User: The target is a DUF2528 family protein from Gilliamella, and the binder is a designed mini-protein of 93 residues. Which surface of the target does the binder cover?
Target sequence: MSKKTYELNWYGSFFITIQLDHEKDIEQIFKEMNEYWGGCEDRLRKYNDNITYVGLKLIAERAFYLIVQDLTSVEELRSKIKDEEGFWDIDEKQGIKIIDYYWSGLDDFGITITEVGND
Starting binder sequence: SKVQNLINKLIKLIKKGISVMRVEALFLAVMLALKRGMFDFDKEVKLLKKYGVDEDDAREVVQAIKDAFSDDMTEDEYDDIVEEVVAELRKYQ

Predicted starting complex, target first:
Amino acid sequence: MSKKTYELNWYGSFFITIQLDHEKDIEQIFKEMNEYWGGCEDRLRKYNDNITYVGLKLIAERAFYLIVQDLTSVEELRSKIKDEEGFWDIDEKQGIKIIDYYWSGLDDFGITITEVGND
Amino acid sequence: SKVQNLINKLIKLIKKGISVMRVEALFLAVMLALKRGMFDFDKEVKLLKKYGVDEDDAREVVQAIKDAFSDDMTEDEYDDIVEEVVAELRKYQ
């Protein structure tokens, strides 16, 4: 199976689960998204040139921002994120699907990326 | 220091009864707006007010966040400040 599910953990307060269909050209989408925003080389270096992890990080950060601004459902988040500048291709049809999120809890600093749901 | 001033302003909100988790989330959201060039002072003040921060405190906090992060900081420099701030806020849980 080409689909992989990732869970991102931000400071233990925010968790978002994202599914990527690796049969689609998601690396190109993430490359373009990363290049739209300043600092793209620093982000790549931080993640050892893993453009998939950079893309996931950018999605998670933008999603958290949107959620704090009064989001109520995952469906609404999926719709709203496509309206965000540079995030136009973050879409299930393009192979990128936000599955769920949770923004409460206790834990550590920084974003942790974990691959889950391997075929 | 600018980071200590920011910490003090955020702790003031906690002492007024706003939960540590809410103060933390508001700080992170404004920091992200600043980091990604989406920052607008009045918009961020409205965000804090939406979550129960009075206008004077909201203006002080938003200014303190703006002052603590400079335009030329790297991702790692942002992370260092964020980690320091979050650690201090969590002492009040």

Expert: It covers a mixed surface, part greasy and part charged. The target's Trp10, Tyr11, Phe64, Val68 and Trp103 offer aromatic and nonpolar area, while Arg43, Lys46, Lys57 and Glu61 supply charge around it. In the starting model, the binder's helix 2 lies over the greasy part with Ala25, Leu28, Ala29 and Leu32. Its helix 5 brings acids, Glu75 and Asp79, to the target's basic residues. Structures and binding outcomes here all come from computation; nothing has been measured in a lab.

User: Start with helix 5. The binder's Asp79 forms a salt bridge with the target's Lys46. Is Asp79 to Asn a favourable change for binding the target?

Expert: Unfavourable, by prediction: the variant ranks worse than the starting design, which remains the best design so far. Asn79 has no reliably modelled position, so its contacts can't be read. The likely reason is charge: Asn is close to Asp in size but neutral, so it can't form a salt bridge with Lys46.

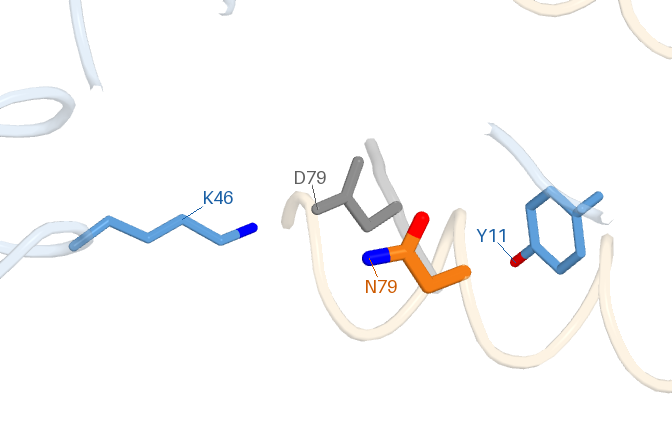
Asp79 to Asn in close-up, with the old side chain in gray, the new one in orange and the target's Tyr11 and Lys46 in blue. Here and below, any dashes link polar atoms that lie close in one sampled model; the text follows the consensus of the predictions, so the two can differ.

User: Further along helix 5, the binder's Ala87 has no steady contact with the target. How does the Ala87 to Phe variant stack up against the best design so far on binding?

Expert: Roughly level, according to the model, so the starting design is kept. Phe87 finds no steady contact either. Small shifts appear elsewhere: the binder's Arg22 hydrogen-bonds to the backbone of the target's Gly105, Ala33 now packs against Tyr65, and Tyr51 no longer packs against Val68. A large aromatic ring probably adds little where it has nothing to rest on.

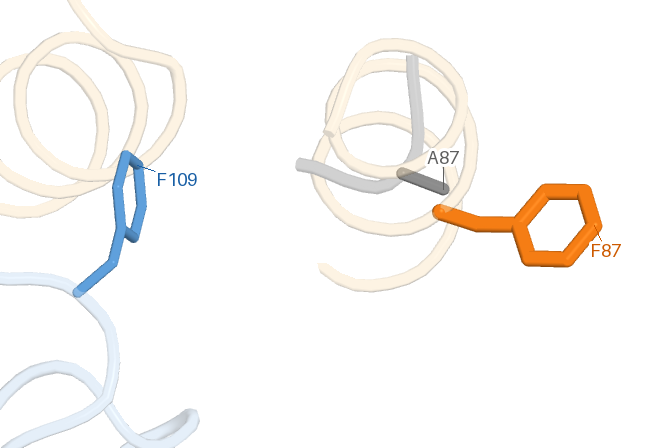
Ala87 to Phe in close-up, with the target's Phe109.

User: Now helix 2, in the middle of the interface. The binder's Ala29 packs against the target's Val68. Would Ala29 to Leu make the binder better?

Expert: Probably not; it is predicted to be far worse, and the starting design still stands. Leu29 has no dependable position in the model, so no new contacts can be described. Leu is nonpolar, as Ala is, which makes its extra bulk the more likely problem.

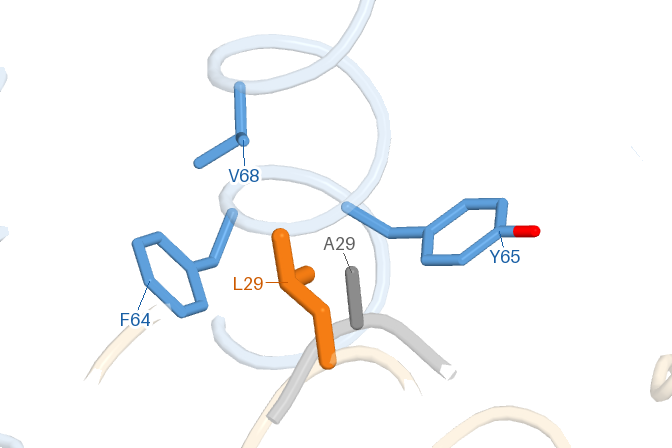
Ala29 to Leu in close-up, with the target's Phe64, Tyr65 and Val68.

User: At the same position, does Ala29 to Arg strengthen how the binder holds onto the target?

Expert: No, the modelled binding gets weaker, and the best design so far is unchanged. Arg29 does make contact, packing against the target's Tyr65 and Val68. Meanwhile the binder's Glu24 loses its hydrogen bond to Ser13, Lys43 loses one to Tyr65, and Leu47 no longer packs against Gln69. As with Leu, a side chain much larger than Ala seems hard to fit here.

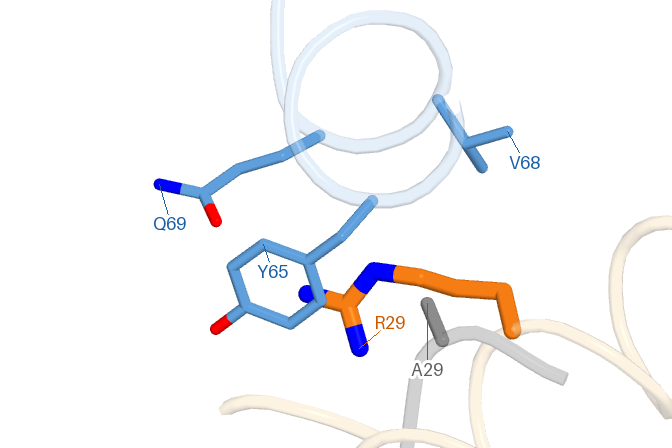
Ala29 to Arg in close-up, with the target's Tyr65, Val68 and Gln69.

User: Back to Ala87 in helix 5, which touches nothing steadily. Statement: Ala87 to Gln would impair recognition of the target. True?

Expert: Not true; recognition is predicted to hold steady, about level with the starting design, which is kept. Gln87 makes no steady contact with the target. A longer polar side chain seems to matter little at a position that stays clear of the surface.

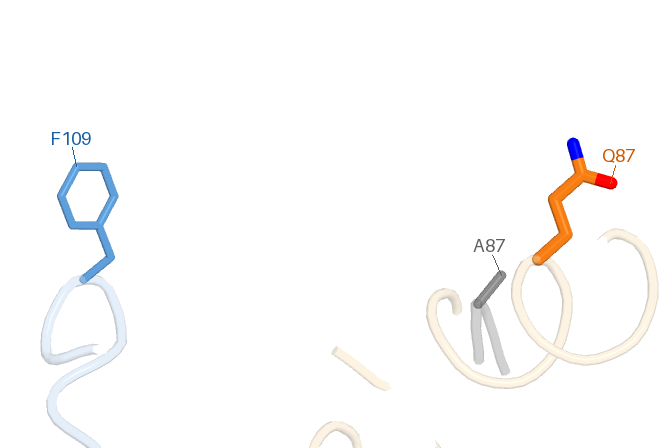
Ala87 to Gln in close-up, with the target's Phe109.

User: The binder's Met31, in helix 2, makes only a marginal contact with the target's Trp10. Is Met31 to Leu favourable for binding?

Expert: Unfavourable, the prediction says: it ranks worse, and the starting design stays in front. Leu31 has no steady contact. Elsewhere, Ala33 gains packing against the target's Tyr65, but Glu24 loses its hydrogen bond to Ser13, Lys43 loses one to Tyr65, and Lys35 loses its salt bridge with Glu61. Met and Leu are both nonpolar, and so slight a contact at residue 31 doesn't explain the drop.

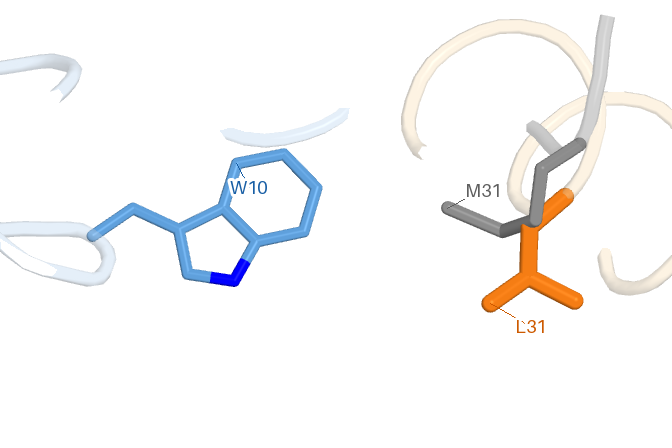
Met31 to Leu in close-up, with the target's Trp10.

User: How does Ala87 to Ser compare with the best design so far, given that Ala87 has no steady partner on the target?

Expert: Roughly level in the computed ranking, so nothing is carried forward. Ser87 also lacks a steady contact, although the binder's Arg22 now packs against the target's Asp108. Ser is small like Ala, and its added polarity appears to go unused here.

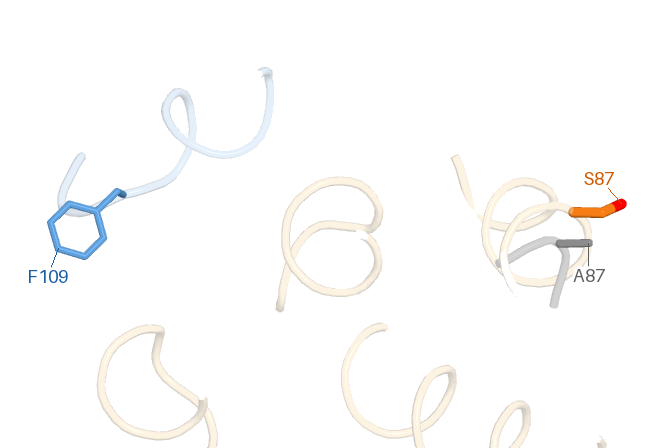
Ala87 to Ser in close-up, with the target's Phe109.

User: Would Ala87 to Leu make the binder better, again starting from a residue with no steady contact?

Expert: Probably not; the prediction looks unchanged, and the starting design is kept. Leu87 reaches nothing steadily. Phe, Gln, Ser and Leu differ widely in size and polarity, yet all come out about level, which suggests that position 87 sits outside the working interface.

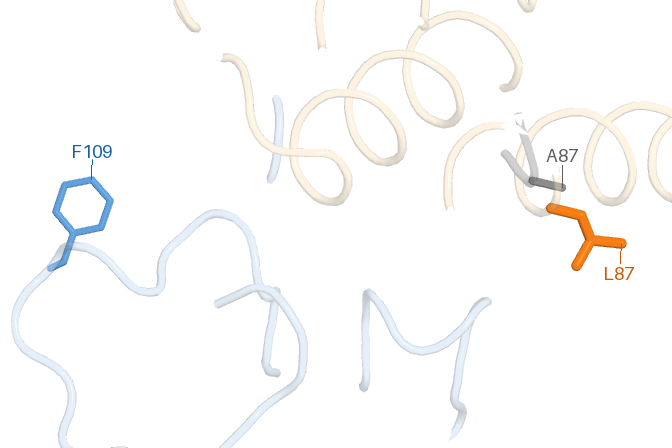
Ala87 to Leu in close-up, with the target's Phe109.

User: Near the end of helix 5, the binder's Arg90 hydrogen-bonds to the backbone of the target's Tyr11 and Asp107. Does Arg90 to Lys strengthen how the binder holds onto the target?

Expert: Yes, predicted binding is far stronger, and this variant becomes the best design so far. Lys90 keeps the hydrogen bond to the backbone of Tyr11, gives up the one to Asp107, packs against Tyr11 and adds a hydrogen bond to Ser13. Elsewhere, Arg22 packs against Phe109, Leu32 against Tyr65 and Glu75 against Asp42. The positive charge is the same, so the gain may come from how the shorter Lys settles around Tyr11 and Ser13.

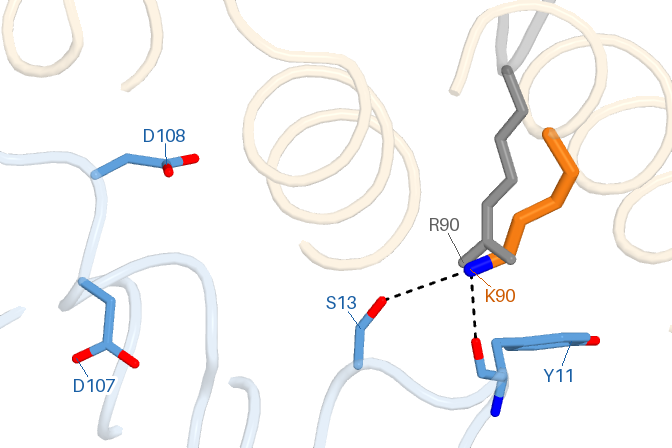
Arg90 to Lys in close-up, with the target's Tyr11, Ser13, Asp107 and Asp108.

User: With Lys90 in place, the binder's Glu75, at the start of helix 5, packs against the target's Asp42 and Arg43 and forms a salt bridge with Arg43. Statement: Glu75 to Leu would impair recognition of the target. True?

Expert: True, recognition is predicted to be far worse, so the Lys90 design remains the best. Leu75 has no trustworthy position in the model. Leu can't form the salt bridge with Arg43, which may contribute, but without readable contacts the size of the drop isn't explained.

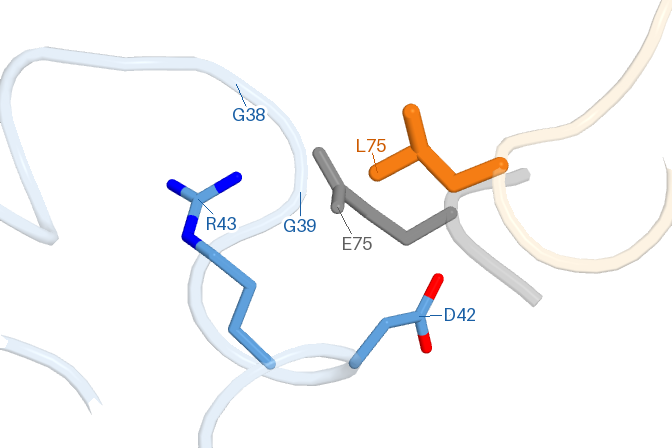
Glu75 to Leu in close-up, with the target's Gly38, Gly39, Asp42 and Arg43.

User: Near the end of helix 2, the binder's Arg36 packs against the target's Trp37 and forms a salt bridge with Glu61, but it also sits close to two like charges, Arg43 and Arg62. Is Arg36 to Trp a favourable change?

Expert: Favourable, by prediction: it ranks better than the Lys90 design and takes over as the best design so far. Trp36 packs against Trp37, Glu61, Arg62 and Tyr65. Around it, Met38 stops packing against Arg62, and Glu75 exchanges its salt bridge with Arg43 for one with Lys57, coming near Glu61 and leaving Asp42. A broad aromatic side chain probably suits Trp37 and Tyr65, and it removes a positive charge from beside two arginines.

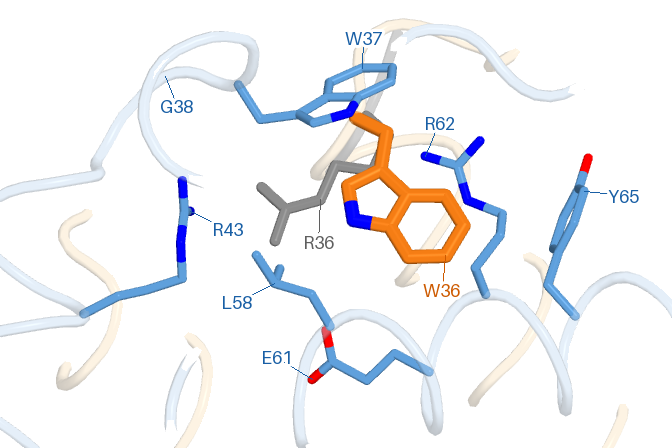
Arg36 to Trp in close-up, with the target's Trp37, Gly38, Arg43, Leu58, Glu61, Arg62 and Tyr65.

User: In the loop just after helix 2, the binder's Met38 packs against the target's Tyr65. How does Met38 to Tyr stack up against the best design so far?

Expert: Far behind it, in the model's estimate, so the design with Trp36 and Lys90 is kept. Tyr38 packs against Arg62 instead of Tyr65. Trp36 also loses Tyr65 and picks up Leu58, Arg22 loses a hydrogen bond to the backbone of Asp108, and Asp76 gains a salt bridge with Lys46. The bulkier, more rigid Tyr may disturb the packing around the target's Tyr65.

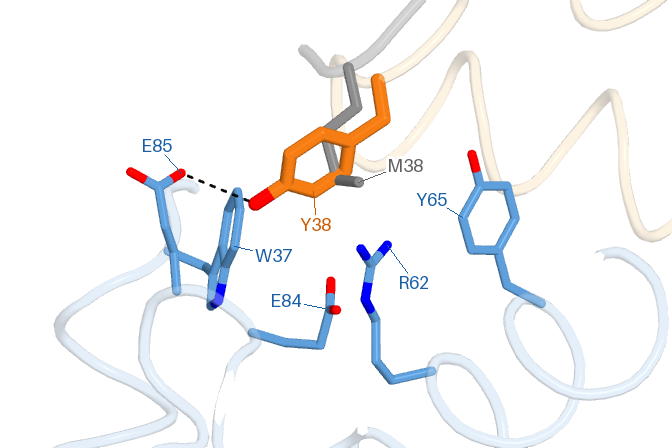
Met38 to Tyr in close-up, with the target's Trp37, Arg62, Tyr65, Glu84 and Glu85.

User: Early in helix 2, the binder's Glu24 hydrogen-bonds to the target's Ser13. Would Glu24 to His make the binder better?

Expert: Probably not; it is predicted to be worse, and the best design so far doesn't change. His24 only grazes Tyr11, and the hydrogen bond to Ser13 is gone. Ser19 and Arg22 lose hydrogen bonds to Asp108, and Lys90 loses its bond to the backbone of Tyr11, while Ala33 packs against Tyr65 and Glu75 regains a salt bridge with Arg43. The lost partnership with Ser13 is a plausible part of the cause.

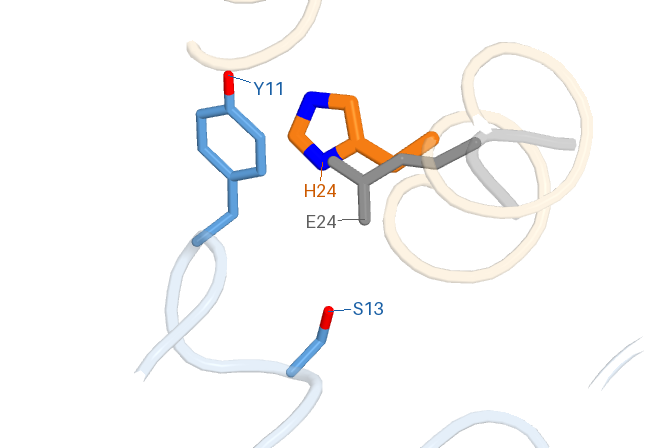
Glu24 to His in close-up, with the target's Tyr11 and Ser13.

User: Return to Glu75. In the best design so far it packs against the target's Arg43 and forms a salt bridge with Lys57, with the like charge of Glu61 nearby. Does Glu75 to Pro strengthen how the binder holds on?

Expert: No, predicted binding stays roughly where it was, and Glu75 is retained. Pro75 has only a faint contact with Asp42. Pro is as uncharged as Leu, so losing the acid can't by itself account for the steep drop with Leu. The contacts don't explain why the two differ.

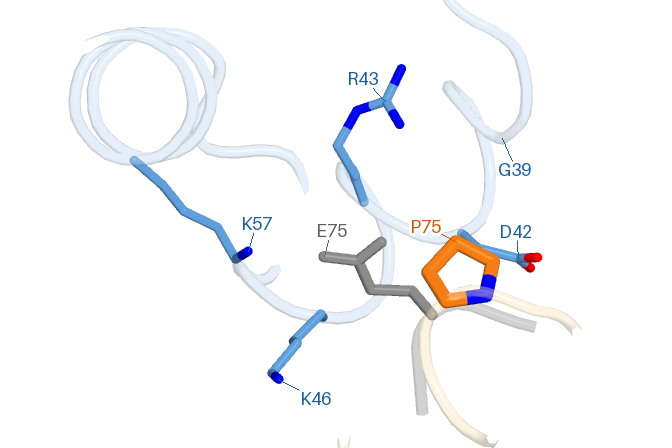
Glu75 to Pro in close-up, with the target's Gly39, Asp42, Arg43, Lys46 and Lys57.

User: In the middle of helix 5, the binder's Val82 packs against the target's Tyr11. Statement: Val82 to Ser would impair recognition of the target. True?

Expert: Not true; recognition is predicted to improve, and this variant becomes the best design so far. Ser82 hardly meets Tyr11, so the gain doesn't come from a stronger contact at that spot. Instead, Thr74 packs against Asp42, Asp76 forms a salt bridge with Lys46, and Asp79 forms one with Lys57. Those added charge pairings may be what helps.

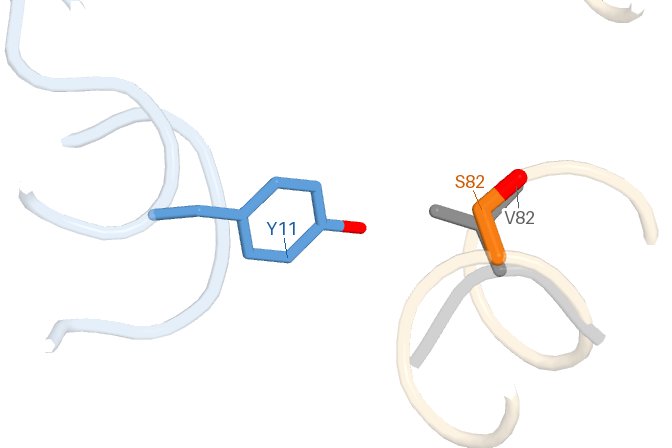
Val82 to Ser in close-up, with the target's Tyr11.

User: Asp76, near the start of helix 5, now has that salt bridge with the target's Lys46. Is Asp76 to Glu favourable for binding?

Expert: Neutral, as far as the model can tell, so Asp76 stays. Glu76 has no steady contact with the target even though it carries the same negative charge. The salt bridge at this position therefore seems to contribute little on its own, perhaps because Asp79 also reaches Lys46.

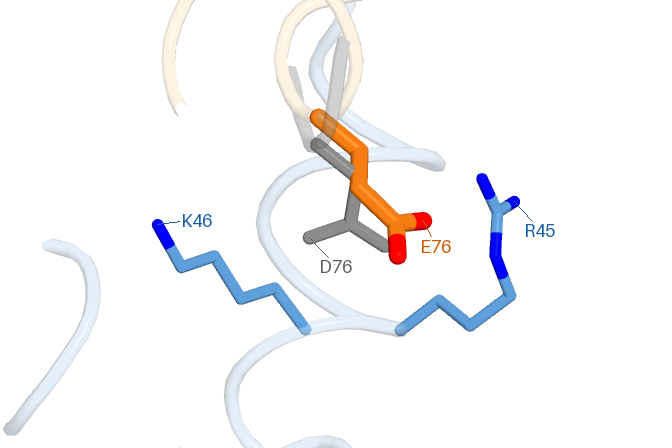
Asp76 to Glu in close-up, with the target's Arg45 and Lys46.

User: The binder's Met21, early in helix 2, packs against the target's Ser13. How does Met21 to Leu compare with the best design so far?

Expert: About level in predicted binding, so Met21 is kept. Leu21 packs against Ser104 rather than Ser13. One nonpolar side chain replaces another of similar size, and the swap of neighbours appears to balance out.

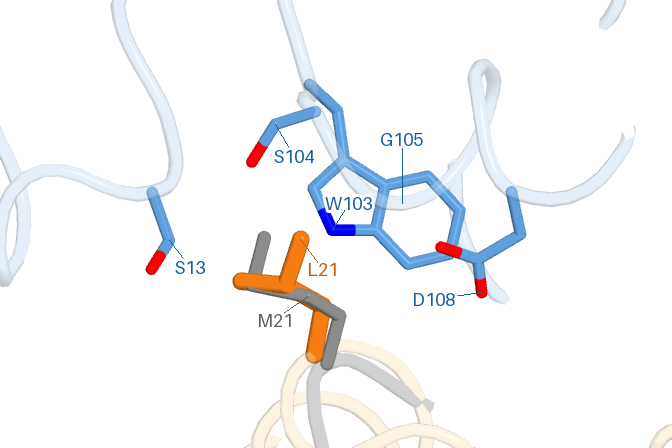
Met21 to Leu in close-up, with the target's Ser13, Trp103, Ser104, Gly105 and Asp108.

User: The binder's Val86, in the second half of helix 5, packs against the target's Tyr11. Would Val86 to Leu make the binder better?

Expert: Probably not; the prediction is worse, and the design with Trp36, Ser82 and Lys90 holds its place. Leu86 still packs against Tyr11, but Glu24 loses its hydrogen bond to Ser13, Thr74 stops packing against Asp42, and Glu83 loses a hydrogen bond from its own backbone to Tyr11. The slightly larger Leu may push against a close fit.

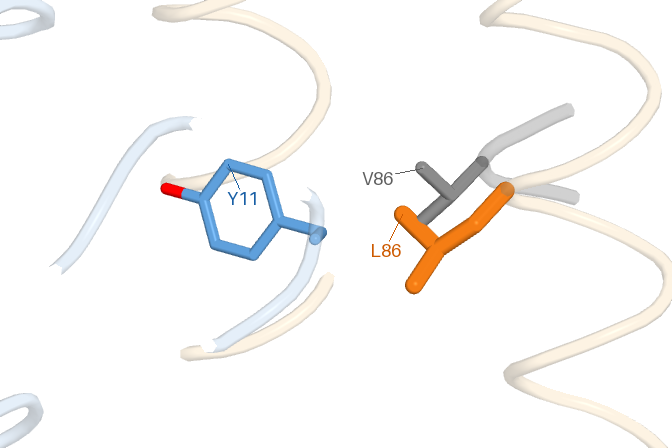
Val86 to Leu in close-up, with the target's Tyr11.

User: Which design comes out best overall, and how does it compare with the start?

Expert: The one carrying Arg36 to Trp, Val82 to Ser and Arg90 to Lys. It is predicted to bind far better than the starting design, and its interface is modelled with confidence. Whether it really binds remains unknown.
Final binder sequence: SKVQNLINKLIKLIKKGISVMRVEALFLAVMLALKWGMFDFDKEVKLLKKYGVDEDDAREVVQAIKDAFSDDMTEDEYDDISEEVVAELKKYQ

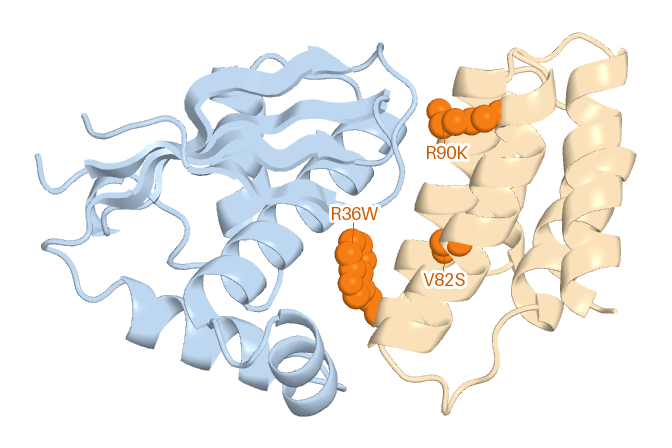
The whole final complex, with the target in pale blue, the binder in pale orange and the side chains changed from the start, Trp36, Ser82 and Lys90, as orange spheres.

User: So what does this target want from a binder?

Expert: The predictions favor a snug, mostly nonpolar helix over the target's Trp10, Phe64, Val68 and Trp103. On the binder, position 29 should stay small, since both Leu and Arg do worse there. Position 36 suits a broad aromatic beside the target's Trp37 and Tyr65, while position 38 favors flexible Met over Tyr.

Around the target's Tyr11 and Ser13, the predictions favor Lys at 90, Glu at 24 and Val at 86. Ser at 82 is better than Val, though the direct contacts don't show why. Facing Lys46 and Lys57, an acid at 79 looks valuable. Position 76 accepts Asp or Glu equally, and position 75 tolerates Pro but not Leu, for reasons that remain unclear.

What to avoid is extra bulk at 29, a neutral residue at 79, and the loss of Glu24's hydrogen bond to Ser13. Even mild swaps between nonpolar residues can cost something, as at 31 and 86, though the one at 21 does not. Position 87 makes little difference to predicted binding, so it is a poor place to look for gains.